Editing a minibinder against integrin alpha-L

The starting design is a helical minibinder of 64 residues that rests its first and third helices against integrin alpha-L from Folsomia candida. All structures and outcomes here are computed predictions, and none was measured in a lab.

The target sequence, possibly one domain of the protein: MAQFKTISIKFTHWPHLFFKWKDTASKLLIYSKSIKKCATTLTIGEKAAEENPSIAALFLLAYLIRPKSKKTSLLGSVESFIMVNSEPKYNEFLDNKLDLYPQVYLVGSKESLIFEDFLVIFKRKIVKCTSVMEAVDLAFKSFYVFNIEFPTTCYGAWQFLDYVIYKMKPICPVMSSVKELAAFVQ

The starting binder: MTRFEEFIEWLEGGASDVLKDLVEKLREKYEKALRDDANNGDSSAFDELFDIFLALLKKIYEEQ

Co-folded model of the target and the binder:
Amino acid sequence: MAQFKTISIKFTHWPHLFFKWKDTASKLLIYSKSIKKCATTLTIGEKAAEENPSIAALFLLAYLIRPKSKKTSLLGSVESFIMVNSEPKYNEFLDNKLDLYPQVYLVGSKESLIFEDFLVIFKRKIVKCTSVMEAVDLAFKSFYVFNIEFPTTCYGAWQFLDYVIYKMKPICPVMSSVKELAAFVQ
Amino acid sequence: MTRFEEFIEWLEGGASDVLKDLVEKLREKYEKALRDDANNGDSSAFDELFDIFLALLKKIYEEQ
């Protein structure tokens, strides 16, 4: 059976994404409350969301934007964007071939937003990062470097980050729901 | 234009001279991976591209 290669990466600093995302995340939390799409629906504790708004906003992002695929629930869309397990289930994840696209995988508690591992899993590689933002940044750039389409289950979440934070030249038309959400937070 | 070319263009808009050297190496490995995949789908070219990509990211973060 083919083995997955684990690579530990220590990035020393993430100021660019953190600064850009921090302001957007705060506005996303305010907006989500105004339309009654609360973090607690995603099992994120209210105190945890208040203490970690940048992380909470990432989970909310996939919830706030309807998935491109009509077969995927909004909660399923959130899981496909950033997967969370309380214990490392690497063998199950790897055996089910969930590495077809750069997948952010956090080991820890979504309720508290406290994590002990931050992984990006792609093409039989497991890259250990040091933060959620590092994992998201690595995954985002991997879509581009390896010329991979954003998955339809969480397409809008990735496209929102692209449109608002990264501002790459558009390759595909920007979803109207992405533009609408961006208008509230720009 | 491909997602790779968009990433390179985006990165080069703000890259230092040191980063530009790593970007050129990344482009070379990407082009090699495309040639090798067209020939027989060789996964070793993917591994080389991935290694250079990670080295580039480490350098970017060090310079921030």
């Amino acid at each position: 059976m083919a083995q997955f290669k684990t690579i530990s990466i220590k990035f020393t600093h993430w100021p660019h994404l953190f600064f850009k995302w921090k302001d957007t995340a705060s506005k996303l939390l305010i907006y989500s409350k105004s339309i009654k799409k609360c973090a607690t629906t995603l099992t994120i504790g209210e105190k945890a969301a208040e203490e970690n708004p940048s992380i909470a906003a990432l989970f909310l992002l996939a919830y706030l934007i309807r998935p491109k695929s009509k077969k995927t629930s909004l909660l399923g869309s959130v899981e496909s964007f950033i997967m969370v397990n309380s214990e490392p289930k690497y063998n199950e994840f790897l055996d089910n071939k969930l590495d077809l696209y750069p997948q952010v995988y956090l080991v820890g508690s979504k309720e508290s937003l406290i994590f002990e591992d931050f992984l990006v899993i792609f093409k039989r590689k497991i890259v250990k990062c040091t933060s959620v933002m590092e994992a998201v940044d690595l995954a985002f750039k991997s879509f581009y470097v390896f010329n991979i389409e954003f998955p339809t289950t969480c397409y809008g979440a990735w496209q929102f980050l692209d449109y608002v934070i990264y501002k790459m030249k558009p390759i595909c038309p920007v979803m109207s729901s992405v533009k609408e959400l961006a208008a509230f937070v720009q | 234009m491909t997602r790779f070319e968009e990433f390179i263009e985006w990165l080069e808009g703000g890259a230092s001279d040191v980063l530009k050297d790593l970007v050129e190496k990344l482009r070379e490995k990407y082009e090699k991976a495309l040639r090798d995949d067209a020939n027989n789908g060789d996964s070793s070219a993917f591994d080389e591209l991935f290694d250079i990509f990670l080295a580039l990211l480490k350098k970017i973060y060090e310079e921030q």

Binder helix 1 lies over the target's Y144 and V145 and reaches the loop around M168. Helix 3 lays a row of mostly hydrophobic side chains across target I7, F11, V127 and F146. Each design is made from the current lead, which at first is this starting binder.

1. Binder F50, in helix 3, sits against target I7, K125, V127 and F146. Is F50→Q a predicted gain, loss or wash? A large loss. The binder can no longer be placed with confidence, probably because a polar amide is a poor substitute for a ring on this largely oily patch.

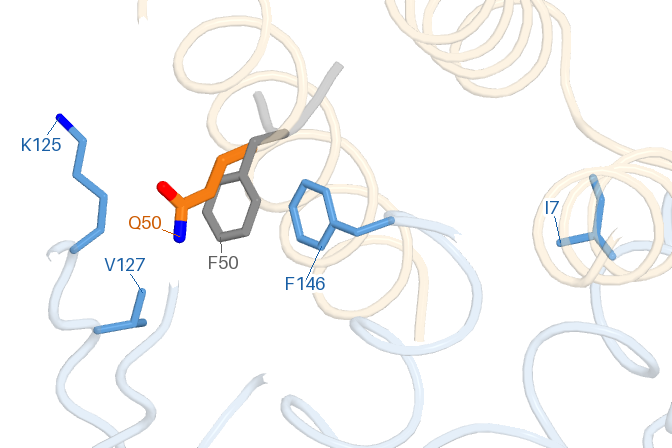
F50→Q, with the old side chain in gray, the new one in orange, and target I7, K125, V127 and F146 in blue. These views use one predicted model apiece and draw its polar contacts as dashes; the description keeps to bonds found in a majority of the models.

2. In helix 1, binder F7 touches target K141, Y144 and V145. Does F7→P model as a better, worse or equivalent binder? Worse. Proline makes no steady contact and the binder shifts: its S16 and L19 meet the target, while its R3 leaves target Y144 and N147. Losing the ring probably matters, and proline may also distort the helix.

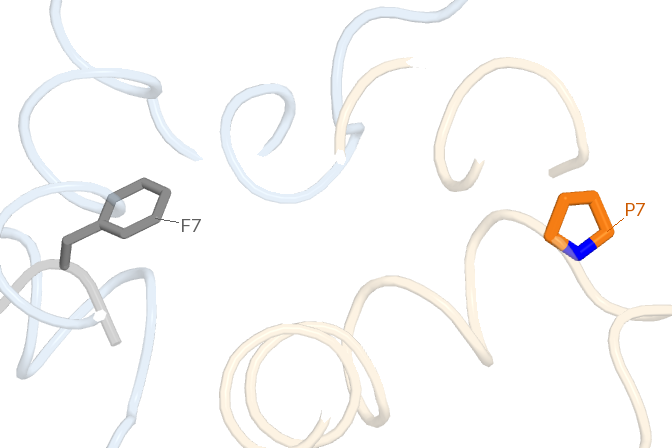
F7→P, with the old binder laid onto the new pose and no target residue close enough to draw.

3. Binder F4 rests on target V145 and shares a backbone hydrogen bond with Y144. What is F4→R predicted to do to binding? Reduce it sharply. No reliable pose emerges. Arginine could make the same backbone bond, so the likelier problem is trading a hydrophobic ring for a charge beside the target's valine.

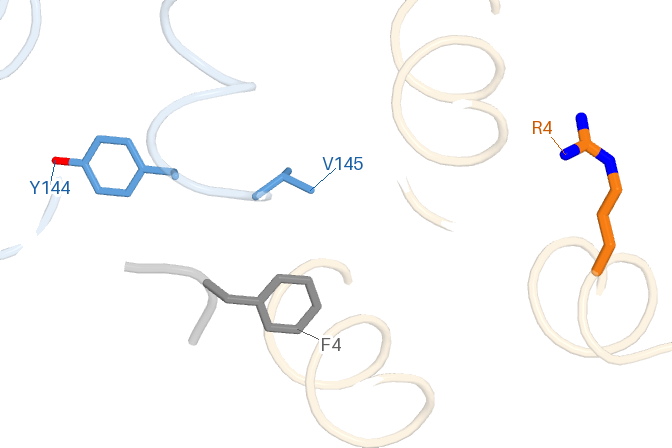
F4→R laid onto the earlier pose, beside target Y144 and V145.

4. Binder E6 touches target Y144, K169 and I171; binder F53 covers target L138, K141, S142, V145 and F146; and binder L57 meets target F11 and K141. Is E6→D + F53→T + L57→M neutral for predicted binding? No, it is very detrimental, leaving the binder's position uncertain. Losing the broad contact of F53 is a plausible cause, though the three edits cannot be separated here.

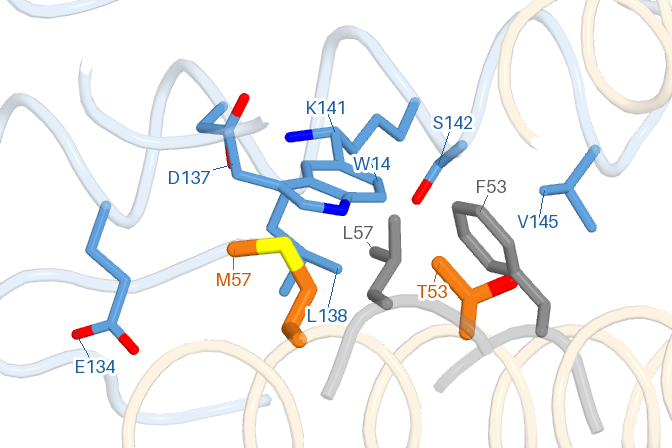
F53→T + L57→M among target residues including W14, L138, K141, S142 and V145.

5. Binder R3 forms a salt bridge with target E149, hydrogen bonds with N147 and the I148 backbone, and leans on Y144 and I171. Would R3→E give a stronger or weaker predicted binder? Much weaker. There is no dependable pose to inspect, but reversing the charge presumably turns attraction to target E149 into repulsion.

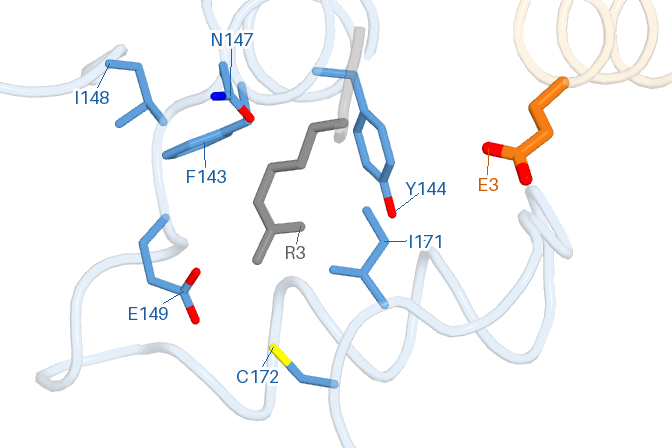
R3→E laid onto the earlier pose, near target Y144, N147, I148, E149 and I171.

6. Near the end of helix 3, binder Y61 lies against target F11 and W14 and hydrogen bonds to D137. Is Y61→V expected to engage the target more strongly? No, less strongly. Valine touches target T12 and H13 instead, and binder F46 loses target F122 and K125. A side chain unable to hydrogen bond may be ill suited to this partly polar spot.

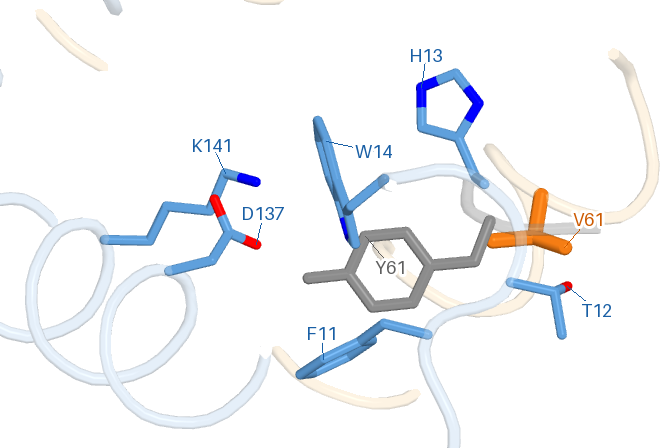
Y61→V with target F11, T12, H13, W14 and D137.

7. The current lead still has Y61 against target F11, W14 and D137. Does Y61→D compute as a gain, loss or wash? A gain, and this becomes the current lead. Aspartate touches target F11 and T12 and hydrogen bonds to H13 and the backbone of T12 and H13. Binder K58 also gains a bond to the target's K10 backbone. A short carboxylate readily accepts hydrogen bonds from a loop, which may be its advantage over valine.

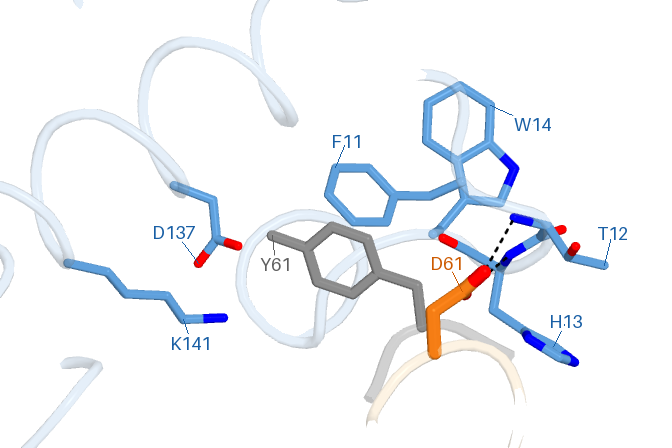
Y61→D with target F11, T12, H13, W14 and D137.

8. Binder W10 now rests on target K141 and M168. Is W10→K predicted to be better, worse or equivalent? Far worse. Lysine keeps target M168 and bonds to the Y166 backbone, but leaves K141. Elsewhere, binder E6, L54 and D61 lose contacts. In this design, removing the large ring seems to unsettle the wider interface.

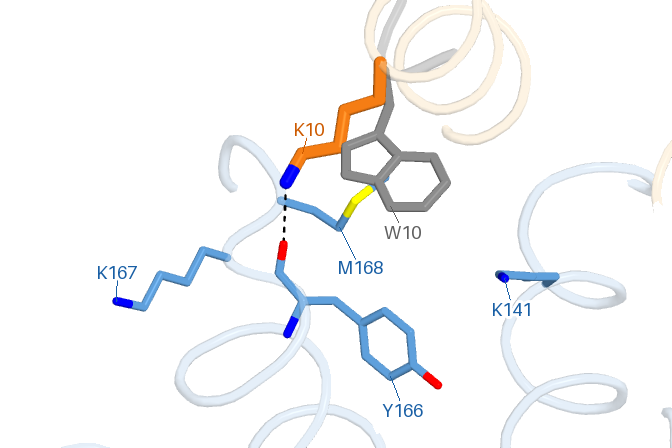
W10→K beside target K141, Y166, K167 and M168.

9. Binder F53 presses against the target helix at L138, K141, S142, V145 and F146. What does F53→R mean for modelled binding? A steep reduction. The complex has no trustworthy arrangement, probably because arginine would bury a charge among hydrophobic groups and next to a lysine.

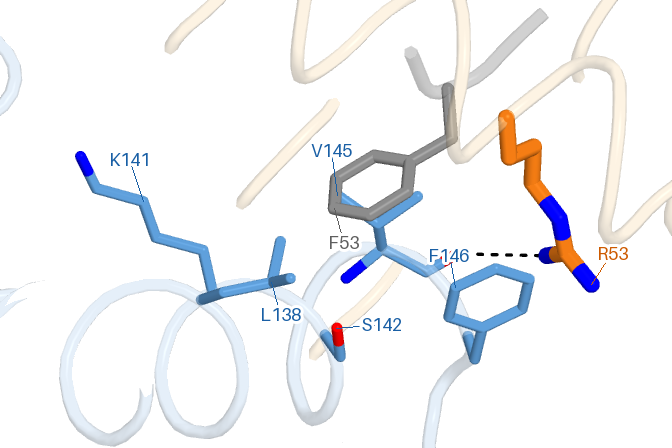
F53→R against target L138, K141, S142, V145 and F146.

10. Binder E6 lies along target Y144, K169 and I171. Is E6→R neutral as far as predicted binding goes? Yes, roughly, so the current lead stays. Arginine keeps those neighbours and bonds to the backbone of target K169 and P170, while binder Y30 and K58 lose some packing. With either charge tolerated, a long side chain may be what counts.

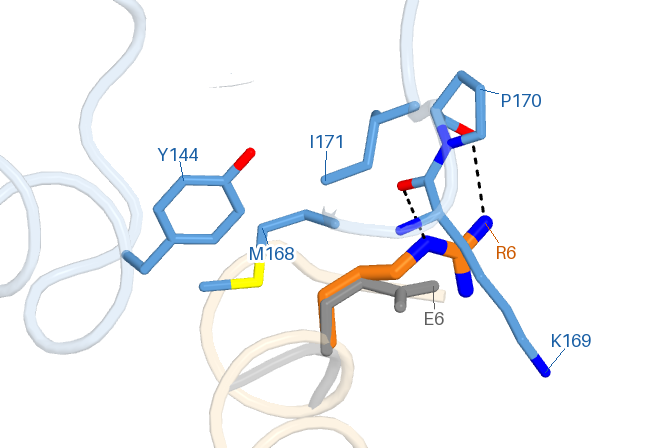
E6→R alongside target Y144, K169, P170 and I171.

11. Binder D47 makes salt bridges with target K5 and K125. With D47→H, should we expect a stronger or weaker binder? Weaker. Histidine touches target K5 and bonds to the K123 backbone, but both bridges disappear. A mostly neutral ring probably cannot replace a negative charge between two lysines.

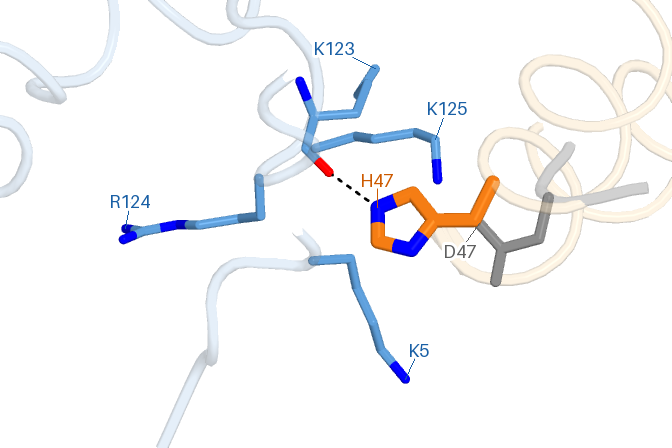
D47→H near target K5, K123, R124 and K125.

12. The ring of binder F7 spans target K141, Y144 and V145. Will F7→L make the modelled binder hold more tightly? No, far less tightly. Leucine keeps target Y144 and V145 but misses K141, as binder W10 now does too. Being hydrophobic seems insufficient without a ring's reach, though the contacts do not explain why the penalty is so large.

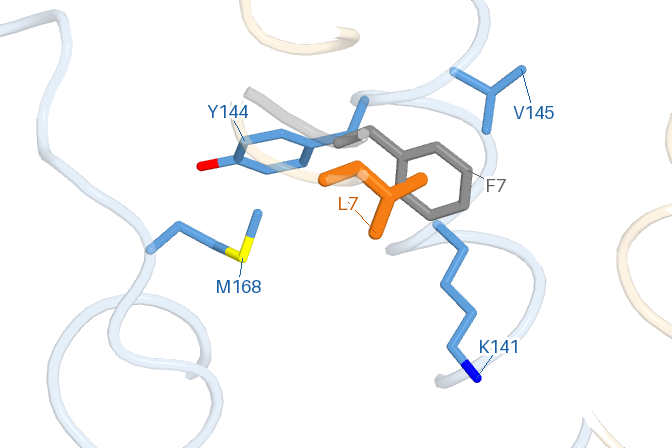
F7→L with target K141, Y144, V145 and M168.

13. Binder A33, in helix 2, has no consistent contact with the target. Gain, loss or wash for A33→Y? A predicted gain, and it joins Y61→D in the current lead. Tyrosine reaches target F146, while binder F53 gives up its own contact there. The longer side chain probably lets helix 2 cover hydrophobic surface that alanine cannot reach.

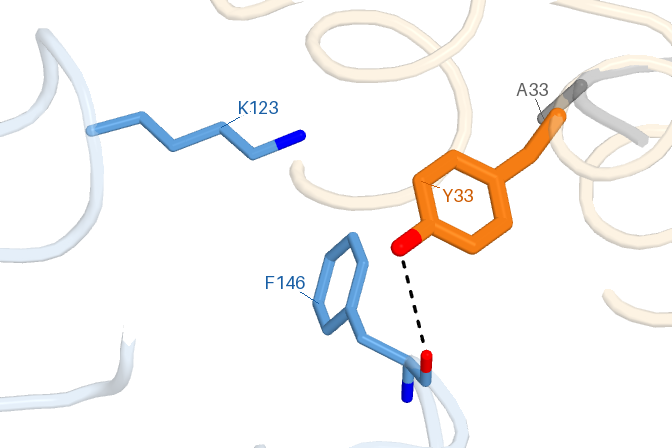
A33→Y beside target K123 and F146.

14. Binder F7 still sits on target K141, Y144 and V145. Is F7→Y a better, worse or equivalent binder in the prediction? About equivalent, and the current lead is unchanged. Tyrosine keeps the same partners, suggesting that the ring does the work and the hydroxyl adds little.

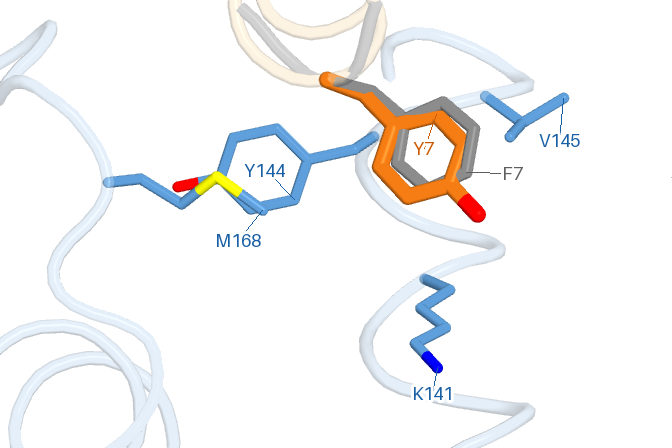
F7→Y with target K141, Y144, V145 and M168.

15. Binder T2, just before helix 1, grazes target N147 and I171. Binder F7 meets target K141, Y144 and V145, and binder W10 meets target K141, Y166 and M168. Is T2→N + F7→Y + W10→K neutral for computed binding? No, it is beneficial, and all three edits enter the current lead. Asparagine settles against target N147, tyrosine keeps the ring's contacts, and lysine touches target M168 and bonds to the Y166 backbone. W10→K fares badly alone in an earlier lead, so its effect apparently depends on the surrounding sequence. The contacts do not explain the reversal, and no single edit can take the credit.

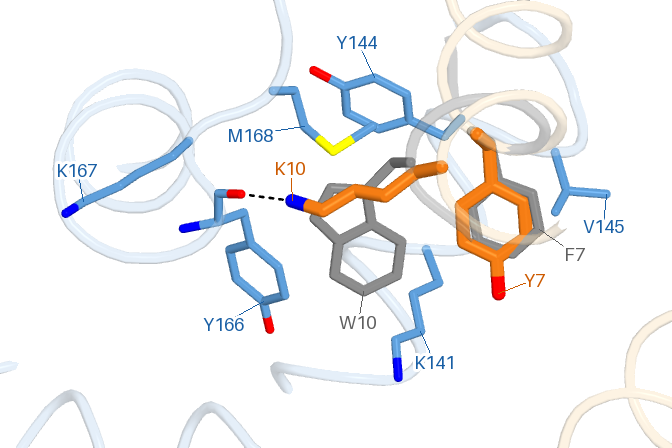
F7→Y + W10→K against target K141, Y144, V145, Y166 and M168.

16. Binder L26 only brushes target V145, while binder D37 and D42 form salt bridges with target K123 and R124, respectively. How does L26→Y + D37→L + D42→E affect predicted binding? It greatly reduces it. Tyrosine meets target V145 and bonds to its backbone, but both bridges vanish, and binder N2, R3 and F4 lose contacts with target N147 or Y144. Either set of losses could contribute.

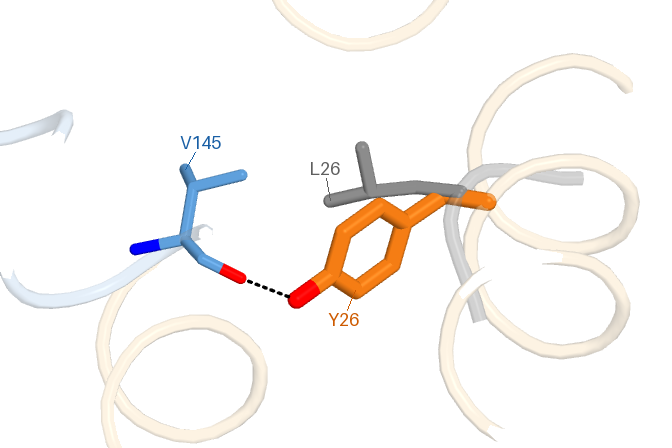
L26→Y, one of the combined edits, beside target V145.

17. Binder K58 touches target F11 and bonds to the target's K10 backbone. Is K58→W expected to make a stronger or weaker binder? Neither; it is comparable and is not carried forward. Tryptophan lies on target I9 and F11 without that bond, so the added packing may roughly offset the lost polar contact.

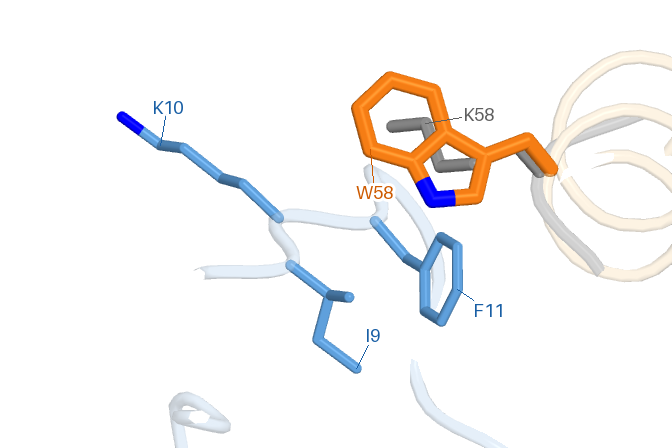
K58→W next to target I9, K10 and F11.

18. In helix 2, binder L26 has only glancing contact with target V145. Is L26→Y alone predicted to engage the target more strongly? No, much less strongly. Tyrosine hardly reaches that valine, while binder N2 and R3 lose contacts at target N147, and R3 also loses packing against target E149. The bulkier ring may disturb how helix 1 sits. This edit is therefore enough for a large loss, leaving the separate effects of D37→L and D42→E unknown.

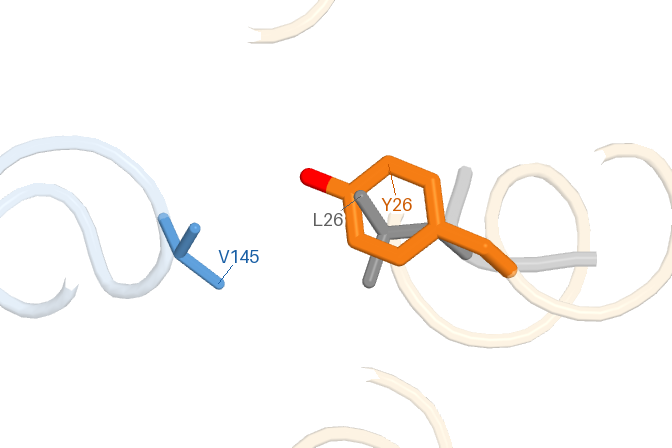
L26→Y alone, beside target V145.

The best design overall is design 15, which carries T2→N + F7→Y + W10→K + A33→Y + Y61→D. It is predicted to bind far better than the start, and its interface is modelled with confidence.

Its sequence: MNRFEEYIEKLEGGASDVLKDLVEKLREKYEKYLRDDANNGDSSAFDELFDIFLALLKKIDEEQ

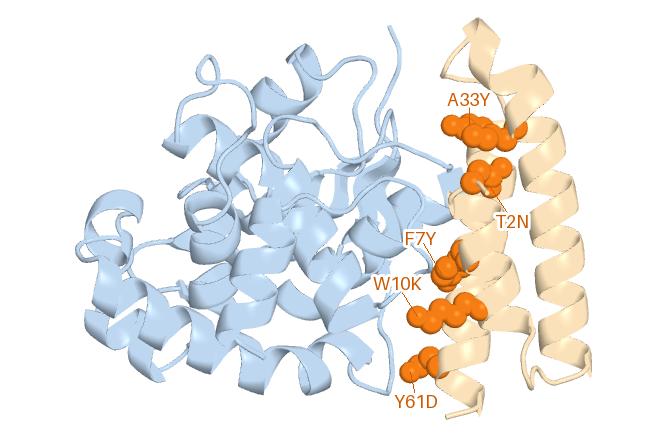
The final complex, with the target in pale blue, the binder in pale orange and the side chains that differ from the start as orange spheres.

So what does this target want from a binder? The predictions favor an aromatic centre: binder F50 on target V127 and F146, binder F53 on the target helix around L138 and V145, and binder F4 beside target V145. Binder position 7 does best with phenylalanine or tyrosine, and a tyrosine at 33 brings helix 2 onto target F146.

Around that centre, they favor matched polar groups: binder R3 facing target E149, binder D47 between target K5 and K125, and binder D61 hydrogen bonding to the target loop at T12 and H13. There is more freedom at binder position 6, which takes glutamate or arginine, and at 58, which takes lysine or tryptophan. Lysine at binder position 10 has support only alongside N2, Y7 and Y33.

On the binder, the predictions argue against polar or charged replacements for the central rings, leucine or proline at 7, a reversed charge at 3, loss of the acid at 47, valine at 61 and a bulky tyrosine at 26.